Client: The target is a sucrose phosphatase-like domain-containing protein from Verrucomicrobiota.

Target sequence: MRRDIRLLSTDFDGTLVAHDSFPVLDPACMQLIAELQRDGVKWAINTGRSVELLESGLLDFDFPVHPDFILTSERDVFRSARNGGEGWEPFGDWNDRCARAHEELFNSARSVLAEILEFVKQHSRARIVYLGNEAEGLVAESEEEMDRITHFIDHVRAPHPQFHYQRNSIWLRFCHADYHKGAALAELGRLVDVPREQIFAAGDHHNDLSMLDGRFAAMAACPANAIELVKEAVRSAEGYVAAREYGAGVHEALVYFRNTTVSAVRPTRTEDARLRLSRQTGVPPVE

Starting minibinder: MKRDKRFILVFNDKVFEFDDVDELVDFIEENELRGQMFLFDEKRSQYFMFYSLKEAKRIAEKLR

Predicted starting complex, target first:
């Protein structure tokens, strides 16, 4: 009996795409995703990439399948444009809600952000990264420097717990604590009427933790190249840590969940059960 | 450390500086860099995240 998978949420870089090895895409994984889509399963790529960068990646790596949805920038939700046209459109009102929540938060936390930027300018060599006129994030010169910066950030943001950040090594992006890959996946599940129990999620790095801890997808997975923190989160969610890397690992996990929904009862075939009982009563079958 | 070069590449927790975006692209190609990279253009105060030489070349076309 197969697990009823209805929605796939897969990271892109380091999960489906193997930038540092060959093949870049696992053919069996791509074929299985296509098969699942033909069976009505929806597929979302859940990525830190922007829409533009993801579109470029899909073309550059010659993806033989197209996702039904993309969850981009670790927060936004898009669906494929109608009538087979190219492009992506906001799905539901989530992206507008995210934008308003971020605007409200950063307005209310303006003094906290200013204090952080002052600390960075006075006590570090980190660069402040802007999107338009808004400070979006930081780039440190080392992990040790970012450790000091995040220690300071954690201290000053305590009165504003929704004012948060996502960190990747020496990169940091300021964000709203309630808007992440997991929240985007939960909203997509709501929009397409797929409960957590029928959602598969796979990822490999820090920003995937929010979708891999069991809260938003019951079938959590990671490939062998995932960082140890991700592997631990997947194990804690009773998910699947694959033995193979990248797309081959995702394929392995999909096969595992598809095939492990054997009923809770360990069925003994009726014929075998009758034979077992016969032997237990000490009467040999016509010997 | 002085910040007198226009283009900054960040890769594997290391920072590399260049006067010319074409030197940055050449550095990526010569060292066969792959994976998450960031390009910061000090003149425009903009950054770009990308993962490959092909993506870097597209960014460089915009910044020449």
């Amino acid at each position: 009996m197969r697990r009823d998978i209805r929605l796939l949420s897969t990271d892109f870089d380091g999960t489906l795409v193997a930038h540092d090895s060959f093949p870049v895409l696992d053919p069996a994984c791509m074929q299985l995703i296509a098969e699942l889509q033909r069976d009505g399963v929806k597929w979302a790529i859940n990525t830190g990439r922007s829409v533009e960068l993801l579109e470029s990646g899909l073309l550059d790596f010659d993806f033989p399948v197209h996702p039904d949805f993309i969850l981009t920038s670790e927060r936004d939700v898009f669906r494929s444009a109608r009538n087979g046209g190219e492009g992506w459109e906001p799905f539901g009102d989530w992206n507008d809600r995210c934008a308003r929540a971020h605007e409200e938060l950063f307005n209310s936390a303006r003094s906290v952000l200013a204090e952080i930027l002052e600390f960075v300018k006075q006590h570090s060599r980190a660069r402040i990264v802007y999107l338009g006129n808004e400070a979006e994030g930081l780039v440190a010169e080392s992990e040790e420097e970012m450790d000091r910066i995040t220690h300071f950030i954690d201290h000053v943001r305590a009165p504003h717990p929704q004012f948060h950040y996502q960190r990747n090594s020496i990169w940091l992006r300021f964000c709203h604590a309630d808007y992440h890959k997991g929240a985007a996946l939960a909203e997509l599940g709501r929009l397409v009427d797929v409960p957590r129990e029928q959602i598969f999620a796979a990822g490999d790095h820090h920003n995937d933790l929010s979708m891999l801890d069991g809260r938003f997808a019951a079938m959590a997975a990671c490939p062998a190249n995932a960082i140890e923190l991700v592997k631990e989160a997947v194990r804690s969610a009773e998910g699947y840590v694959a033995a193979r890397e990248y797309g081959a690992g995702v394929h392995e996990a999909l096969v595992y969940f598809r095939n492990t929904t054997v009923s809770a009862v360990r069925p003994t075939r009726t014929e075998d059960a009758r034979l077992r009982l016969s032997r237990q009563t000490g009467v040999p079958p016509v010997e | 450390m002085k910040r007198d070069k226009r283009f900054i590449l960040v890769f594997n927790d290391k920072v590399f500086e260049f006067d010319d975006v074409d030197e940055l692209v050449d550095f990526i190609e010569e060292n066969e860099l792959r994976g998450q990279m960031f390009l910061f253009d000090e003149k425009r105060s903009q950054y770009f995240m990308f993962y490959s030489l092909k993506e870097a070349k597209r960014i460089a076309e915009k910044l020449r």

Consultant: All structures and binding effects here are computed, not measured, and may be mistaken.

Client: The first trial is E55L+R58K, in the binder's second helix. E55 forms a salt bridge with target R49 but lies near the like-charged target D60, which pairs with binder R58. What happens?

Consultant: It scores below the start, which remains the running best. The model cannot place this variant reliably, so its contacts are unknown. Leucine cannot form a salt bridge, a plausible cost, but either mutation could be responsible.

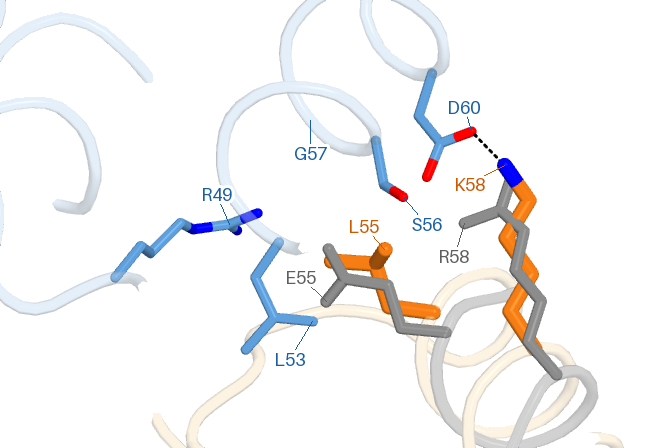
E55L+R58K near target R49, S56 and D60, with old side chains gray, new ones orange and target residues blue. Here and below, any dashes link polar atoms that lie close in one sampled model; the text counts only contacts that most of the models share.

Client: What about F40Y+S45Q? F40, on the binder's third strand, rests against target R127, and S45, on the fourth, grazes target Y130.

Consultant: A large predicted gain, and both mutations carry forward. The binder shifts, and Y40 contacts target R127, V129 and V139 while hydrogen bonding to the backbone of I128. Q45 lies against target Y130, and their backbones share a hydrogen bond. Better pairing with this target strand may explain the gain, though neither mutation can be credited separately.

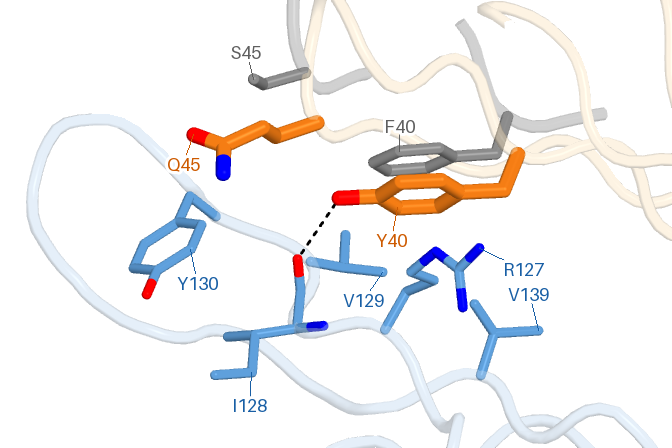
F40Y+S45Q beside target R127, I128, V129, Y130 and V139.

Client: Next is Q45M+Y47I, both on the fourth strand. Q45 has that backbone bond to target Y130, while Y47 touches target V129 and W171 and hydrogen bonds to the latter.

Consultant: By the model, this is less likely to bind than the running best. In a shifted pose, M45 and I47 keep those neighbors, but both hydrogen bonds disappear. Nonpolar contact alone may not make up for them.

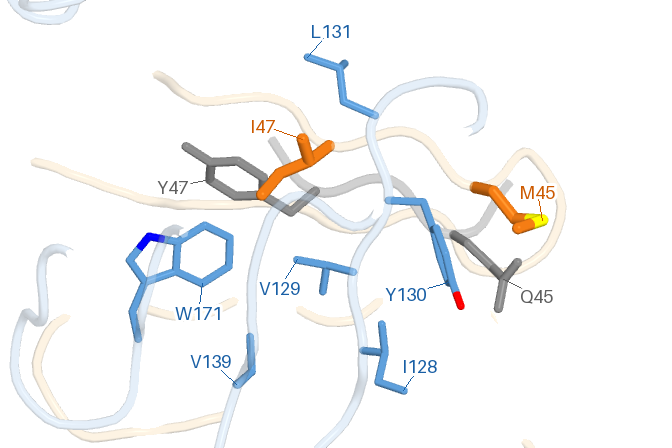
Q45M+Y47I with target V129, Y130 and W171.

Client: And Y47A+S52T? That changes the same tyrosine beside target V129 and W171, plus a binder loop serine with no consistent target partner.

Consultant: This pair scores above the running best and replaces it. The binder repositions, with A47 still reaching target V129 and W171, and T52 meeting F61 on a target helix. Threonine's extra methyl group may suit that aromatic ring, although the two effects are not separated. A large side chain at binder position 47 appears unnecessary.

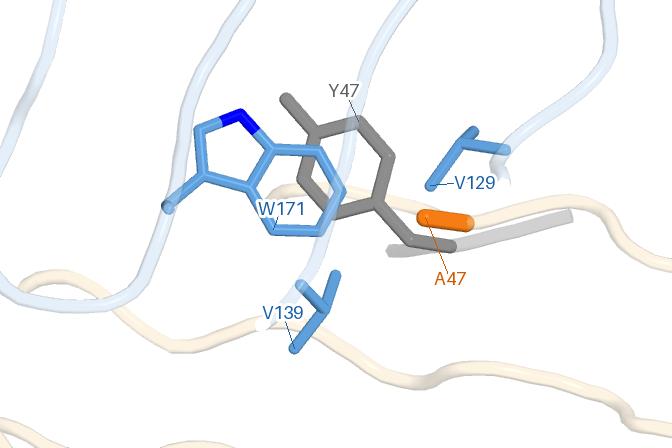
Y47A facing target V129, V139 and W171.

Client: How does I8F+M49R fare? I8, on the binder's first strand, touches target R127, and M49, on the fourth, touches target R49.

Consultant: It is a predicted loss, so neither is kept. F8 still meets target R127, but binder E17 loses its salt bridge to that residue. The new arginine only skims target G48, L53, E74 and W171. It may be bringing a charge into the interface without a good partner, or the bulkier F8 may disturb its surroundings.

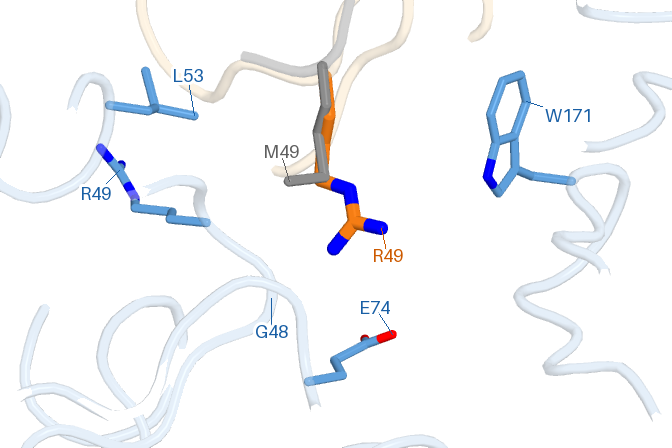
Binder M49R among target G48, R49, L53, E74 and W171.

Client: Then comes D13L+K54E. The binder's D13, in a loop, sits against the like-charged target E143. K54, in the second helix, forms a salt bridge with target D60.

Consultant: The variant scores below the running best. L13 hardly reaches target E143, and E54 has no lasting target contact. Replacing a positive partner of target D60 with a negative one probably costs more than any relief of repulsion near E143.

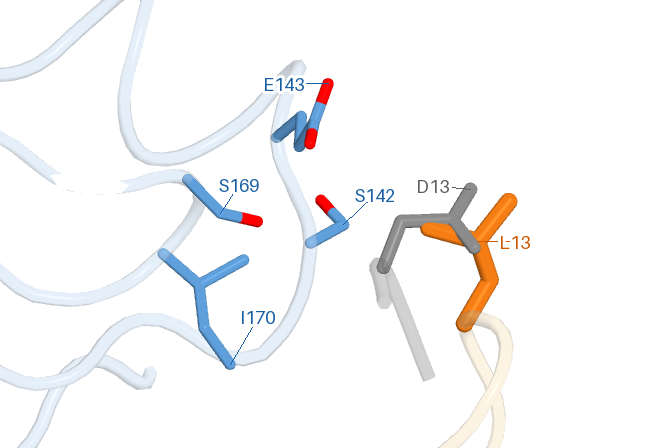
Binder D13L near target S142, E143, S169 and I170.

Client: What of Q46Y+E55W? Q46, on the fourth strand, brushes target V129 and Y130. E55 pairs with target R49, touches L53 and lies near D60.

Consultant: The model finds it far less likely to bind and gives no dependable placement, so there are no new contacts to interpret. Tryptophan removes a charge partner for target R49 and adds considerable bulk. Together with the earlier E55L variant, this suggests the glutamate matters, though both trials include another mutation.

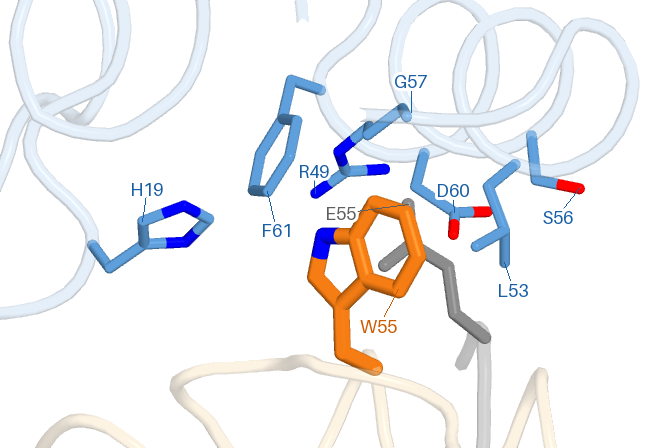
E55W with target R49, L53, S56, D60 and F61.

Client: Consider Q45M+Y51H. Q45 pairs with the backbone of target Y130, and Y51, in a binder loop, nestles against the target's D13, H19 and R49.

Consultant: That gives a predicted loss. H51 hydrogen bonds to target D13 and R49, but M45 lacks the backbone bond to target Y130. Binder Y40 also leaves target R127 and moves its hydrogen bond from I128 to Y130. The new polar contacts may not offset the disturbance along that strand.

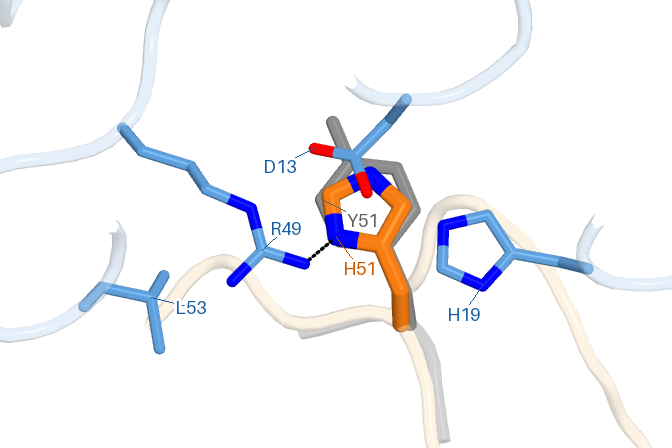
Y51H beside target D13, H19, R49 and L53.

Client: How about D13L+Q36A, both in binder loops? D13 lies against target E143, and Q36 hydrogen bonds to target N168.

Consultant: It scores below the running best. The pose moves, L13 makes only glancing contact with target E143, and A36 has no regular partner. Losing the amide's hydrogen bond is a reasonable explanation, but D13L appears in two losing variants and may have its own cost.

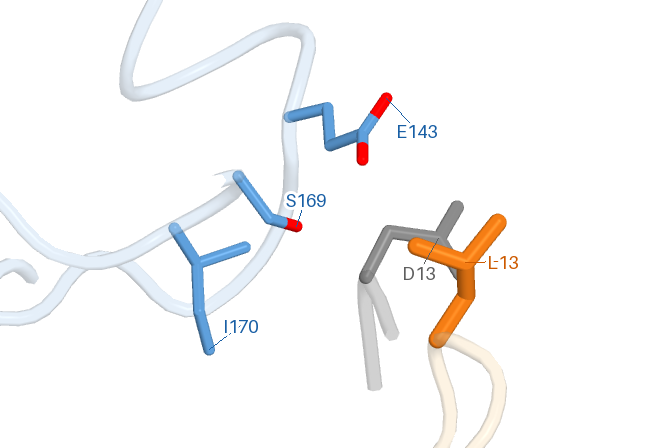
Binder D13L with target E143, S169 and I170.

Client: What does L24V do alone? L24 is in the binder's first helix and makes no sustained contact with the target.

Consultant: The prediction is essentially unchanged, and L24 stays. V24 is also out of contact, so a smaller nonpolar residue seems tolerable there. Binder M49 loses touch with target R49 at no evident cost.

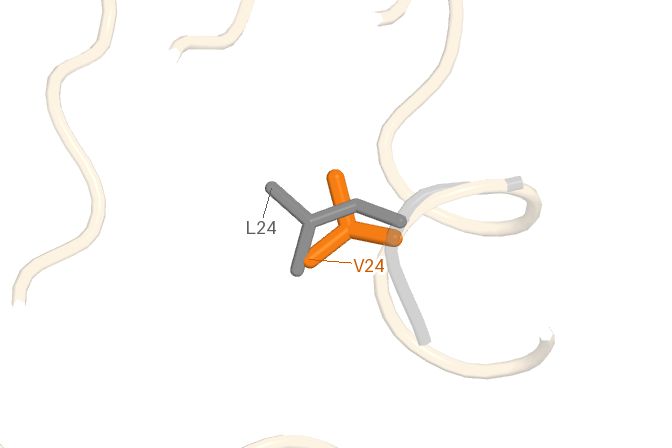
L24V, with no target residue near enough to draw.

Client: And Q45S? It restores the starting serine where glutamine lies against target Y130 and bonds to it backbone to backbone.

Consultant: It scores about level with the running best, which keeps Q45. Serine preserves both interactions. A backbone hydrogen bond does not use the side chain, so glutamine itself seems dispensable in this setting.

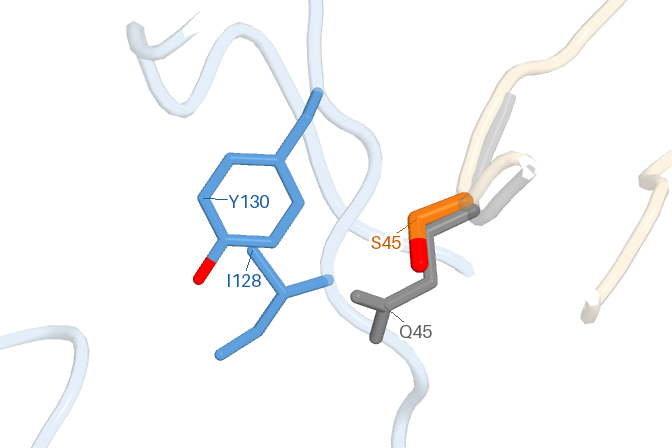
Q45S next to target I128 and Y130.

Client: Next door is Q46R, where the glutamine only skirts target V129 and Y130.

Consultant: The model sees no real difference, so Q46 remains. Arginine makes similarly faint contact with target V129, Y130 and L131. This side chain probably contributes little to the interface.

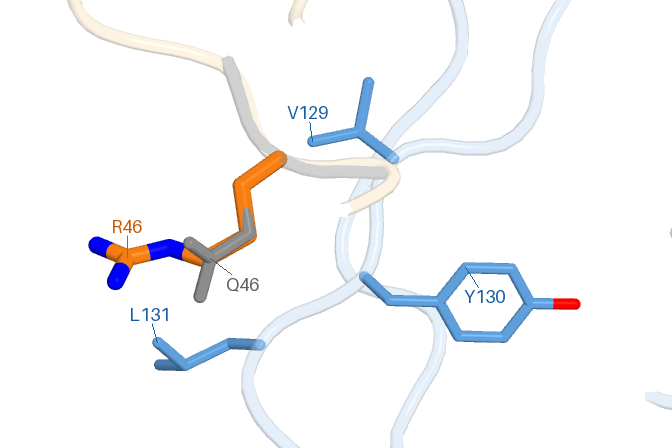
Q46R alongside target V129, Y130 and L131.

Client: What happens with R34G? This binder loop arginine leans on target H19.

Consultant: Binding becomes less likely, by the model. Glycine scarcely reaches target H19, and binder M49 loses its contact with target R49. This single mutation ties the loss to position 34. The long side chain probably supplies useful packing, and glycine may also loosen the loop.

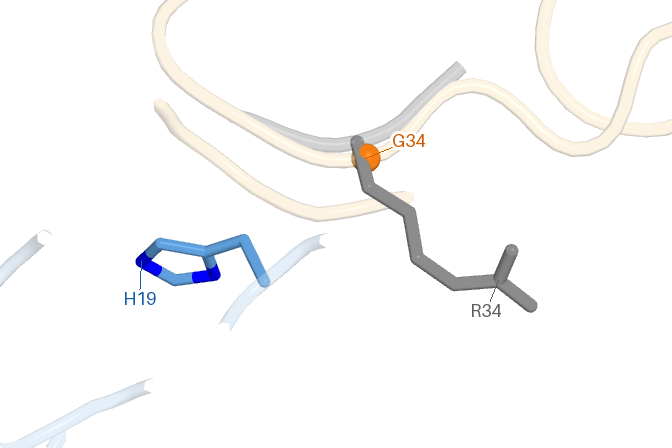
R34G opposite target H19.

Client: Take V15F+R58Q. V15, on the second strand, is at the fringe of target R127, A140, E141 and I170. R58 forms a salt bridge from the second helix to target D60.

Consultant: The result is a predicted loss. F15 settles against target E141 and I170, but Q58 merely brushes target S56, and the bridge to D60 is gone. So is the one between binder E17 and target R127. The added aromatic contact apparently fails to repay what is lost.

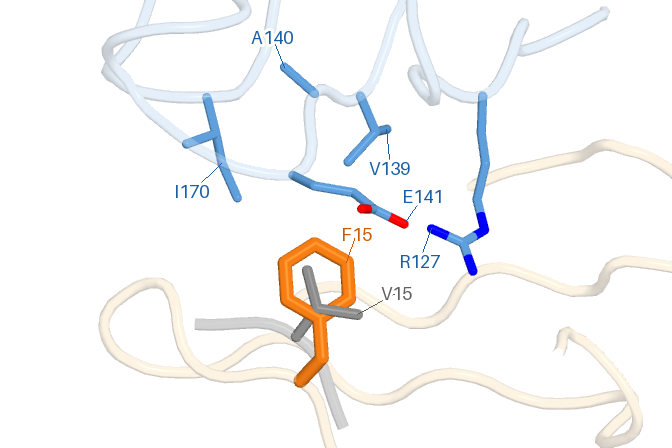
V15F near target R127, A140, E141 and I170.

Client: And Q45L+Y51R? Q45 has its backbone bond with target Y130, while Y51 contacts target D13, H19 and R49.

Consultant: This scores far below the running best. R51 forms a salt bridge with target D13 and a hydrogen bond with H19. However, the backbone of L45 bonds to target G132 instead of Y130, binder Y40 loses target R127, and binder R34 loses target H19. Altered strand pairing could outweigh the new bridge, though the tyrosine ring may be missed too.

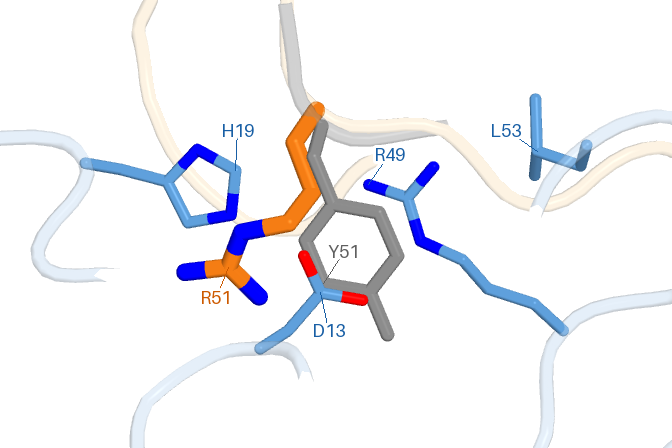
Y51R among target D13, H19, R49 and L53.

Client: What about Y40F alone? On the third strand, Y40 currently touches target R127 and V129 and hydrogen bonds to the backbone of I128.

Consultant: It is about as likely to bind, by the model, and Y40 stays. F40 lacks the hydrogen bond but contacts target R127 and V139 in a shifted pose, so the ring may be enough. Undoing either half of F40Y+S45Q thus changes little in this later design, and the contacts do not settle why the pair gives such a large predicted gain.

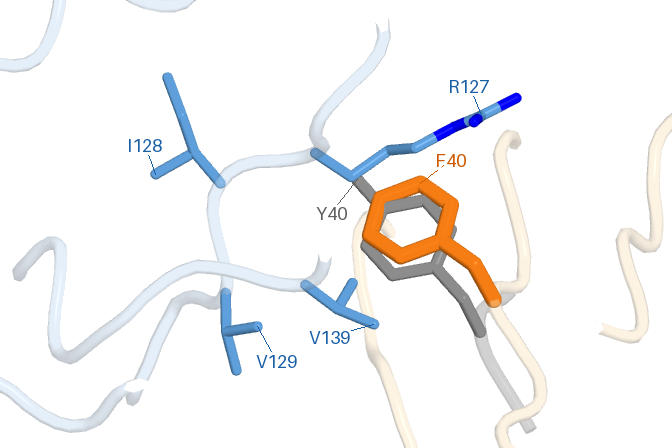
Y40F beside target R127, I128, V129 and V139.

Client: How does I8S compare? The first-strand isoleucine rests against target R127.

Consultant: It is a predicted gain and becomes the running best. S8 has no persistent target contact. Elsewhere, the backbone of binder M1 bonds to target R127, binder V10 meets target E141, and binder D13 touches target S142 while escaping the repulsion from E143. Binder E17 loses its bridge to target R127, and binder R3 its bond to target R125. The benefit looks indirect: a smaller residue may let nearby parts fit better.

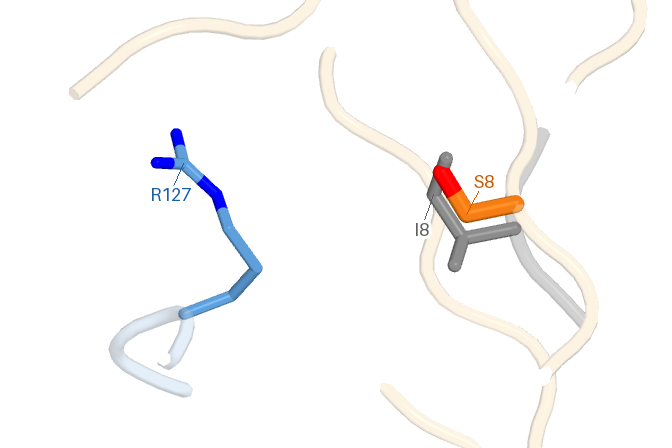
I8S near target R127.

Client: Which design is best overall?

Consultant: The one carrying I8S+F40Y+S45Q+Y47A+S52T, which scores far above the start and has a confidently predicted interface.

Its sequence: MKRDKRFSLVFNDKVFEFDDVDELVDFIEENELRGQMFLYDEKRQQAFMFYTLKEAKRIAEKLR

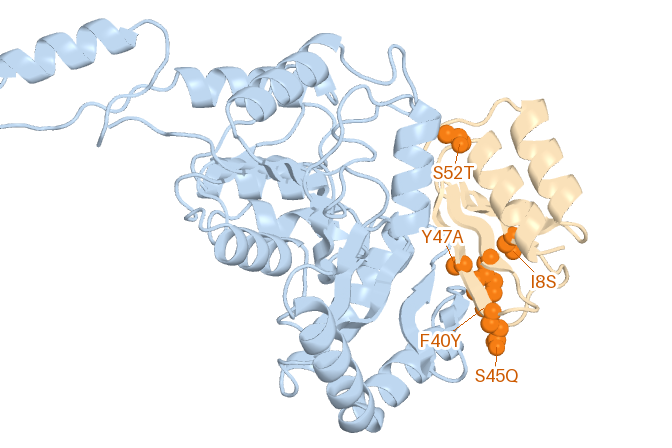
The whole final complex, with the target pale blue, the binder pale orange and side chains that differ from the start as orange spheres.

Client: So what does this target want from a binder?

Consultant: The predictions favor a close fit along the target strand from R127 to Y130. That means an aromatic ring at binder position 40, either tyrosine or phenylalanine, and glutamine or serine at 45, with its backbone bonded to target Y130. Nearby, binder V10, F38 and the small A47 cover the nonpolar patch of target V129, V139, I170 and W171. Serine is favored over isoleucine at binder position 8.

Around that center, the model prefers complementary charges: binder K54 and R58 with target D60, E55 with target R49, E42 with target R127, and R3 with target E141. It also favors keeping R34 by the target's H19 and D20 loop, Q36 bonded to target N168, Y51 against target D13 and H19, and T52 on target F61. Among these, only R34 is varied alone, so the rest depend on paired mutations or modelled contacts.

The predictions argue against glycine at binder position 34 and, less directly, against methionine or leucine at 45 or removing the second helix's salt bridges. They do not reward a new contact that comes at the expense of the strand pairing or those charge pairs.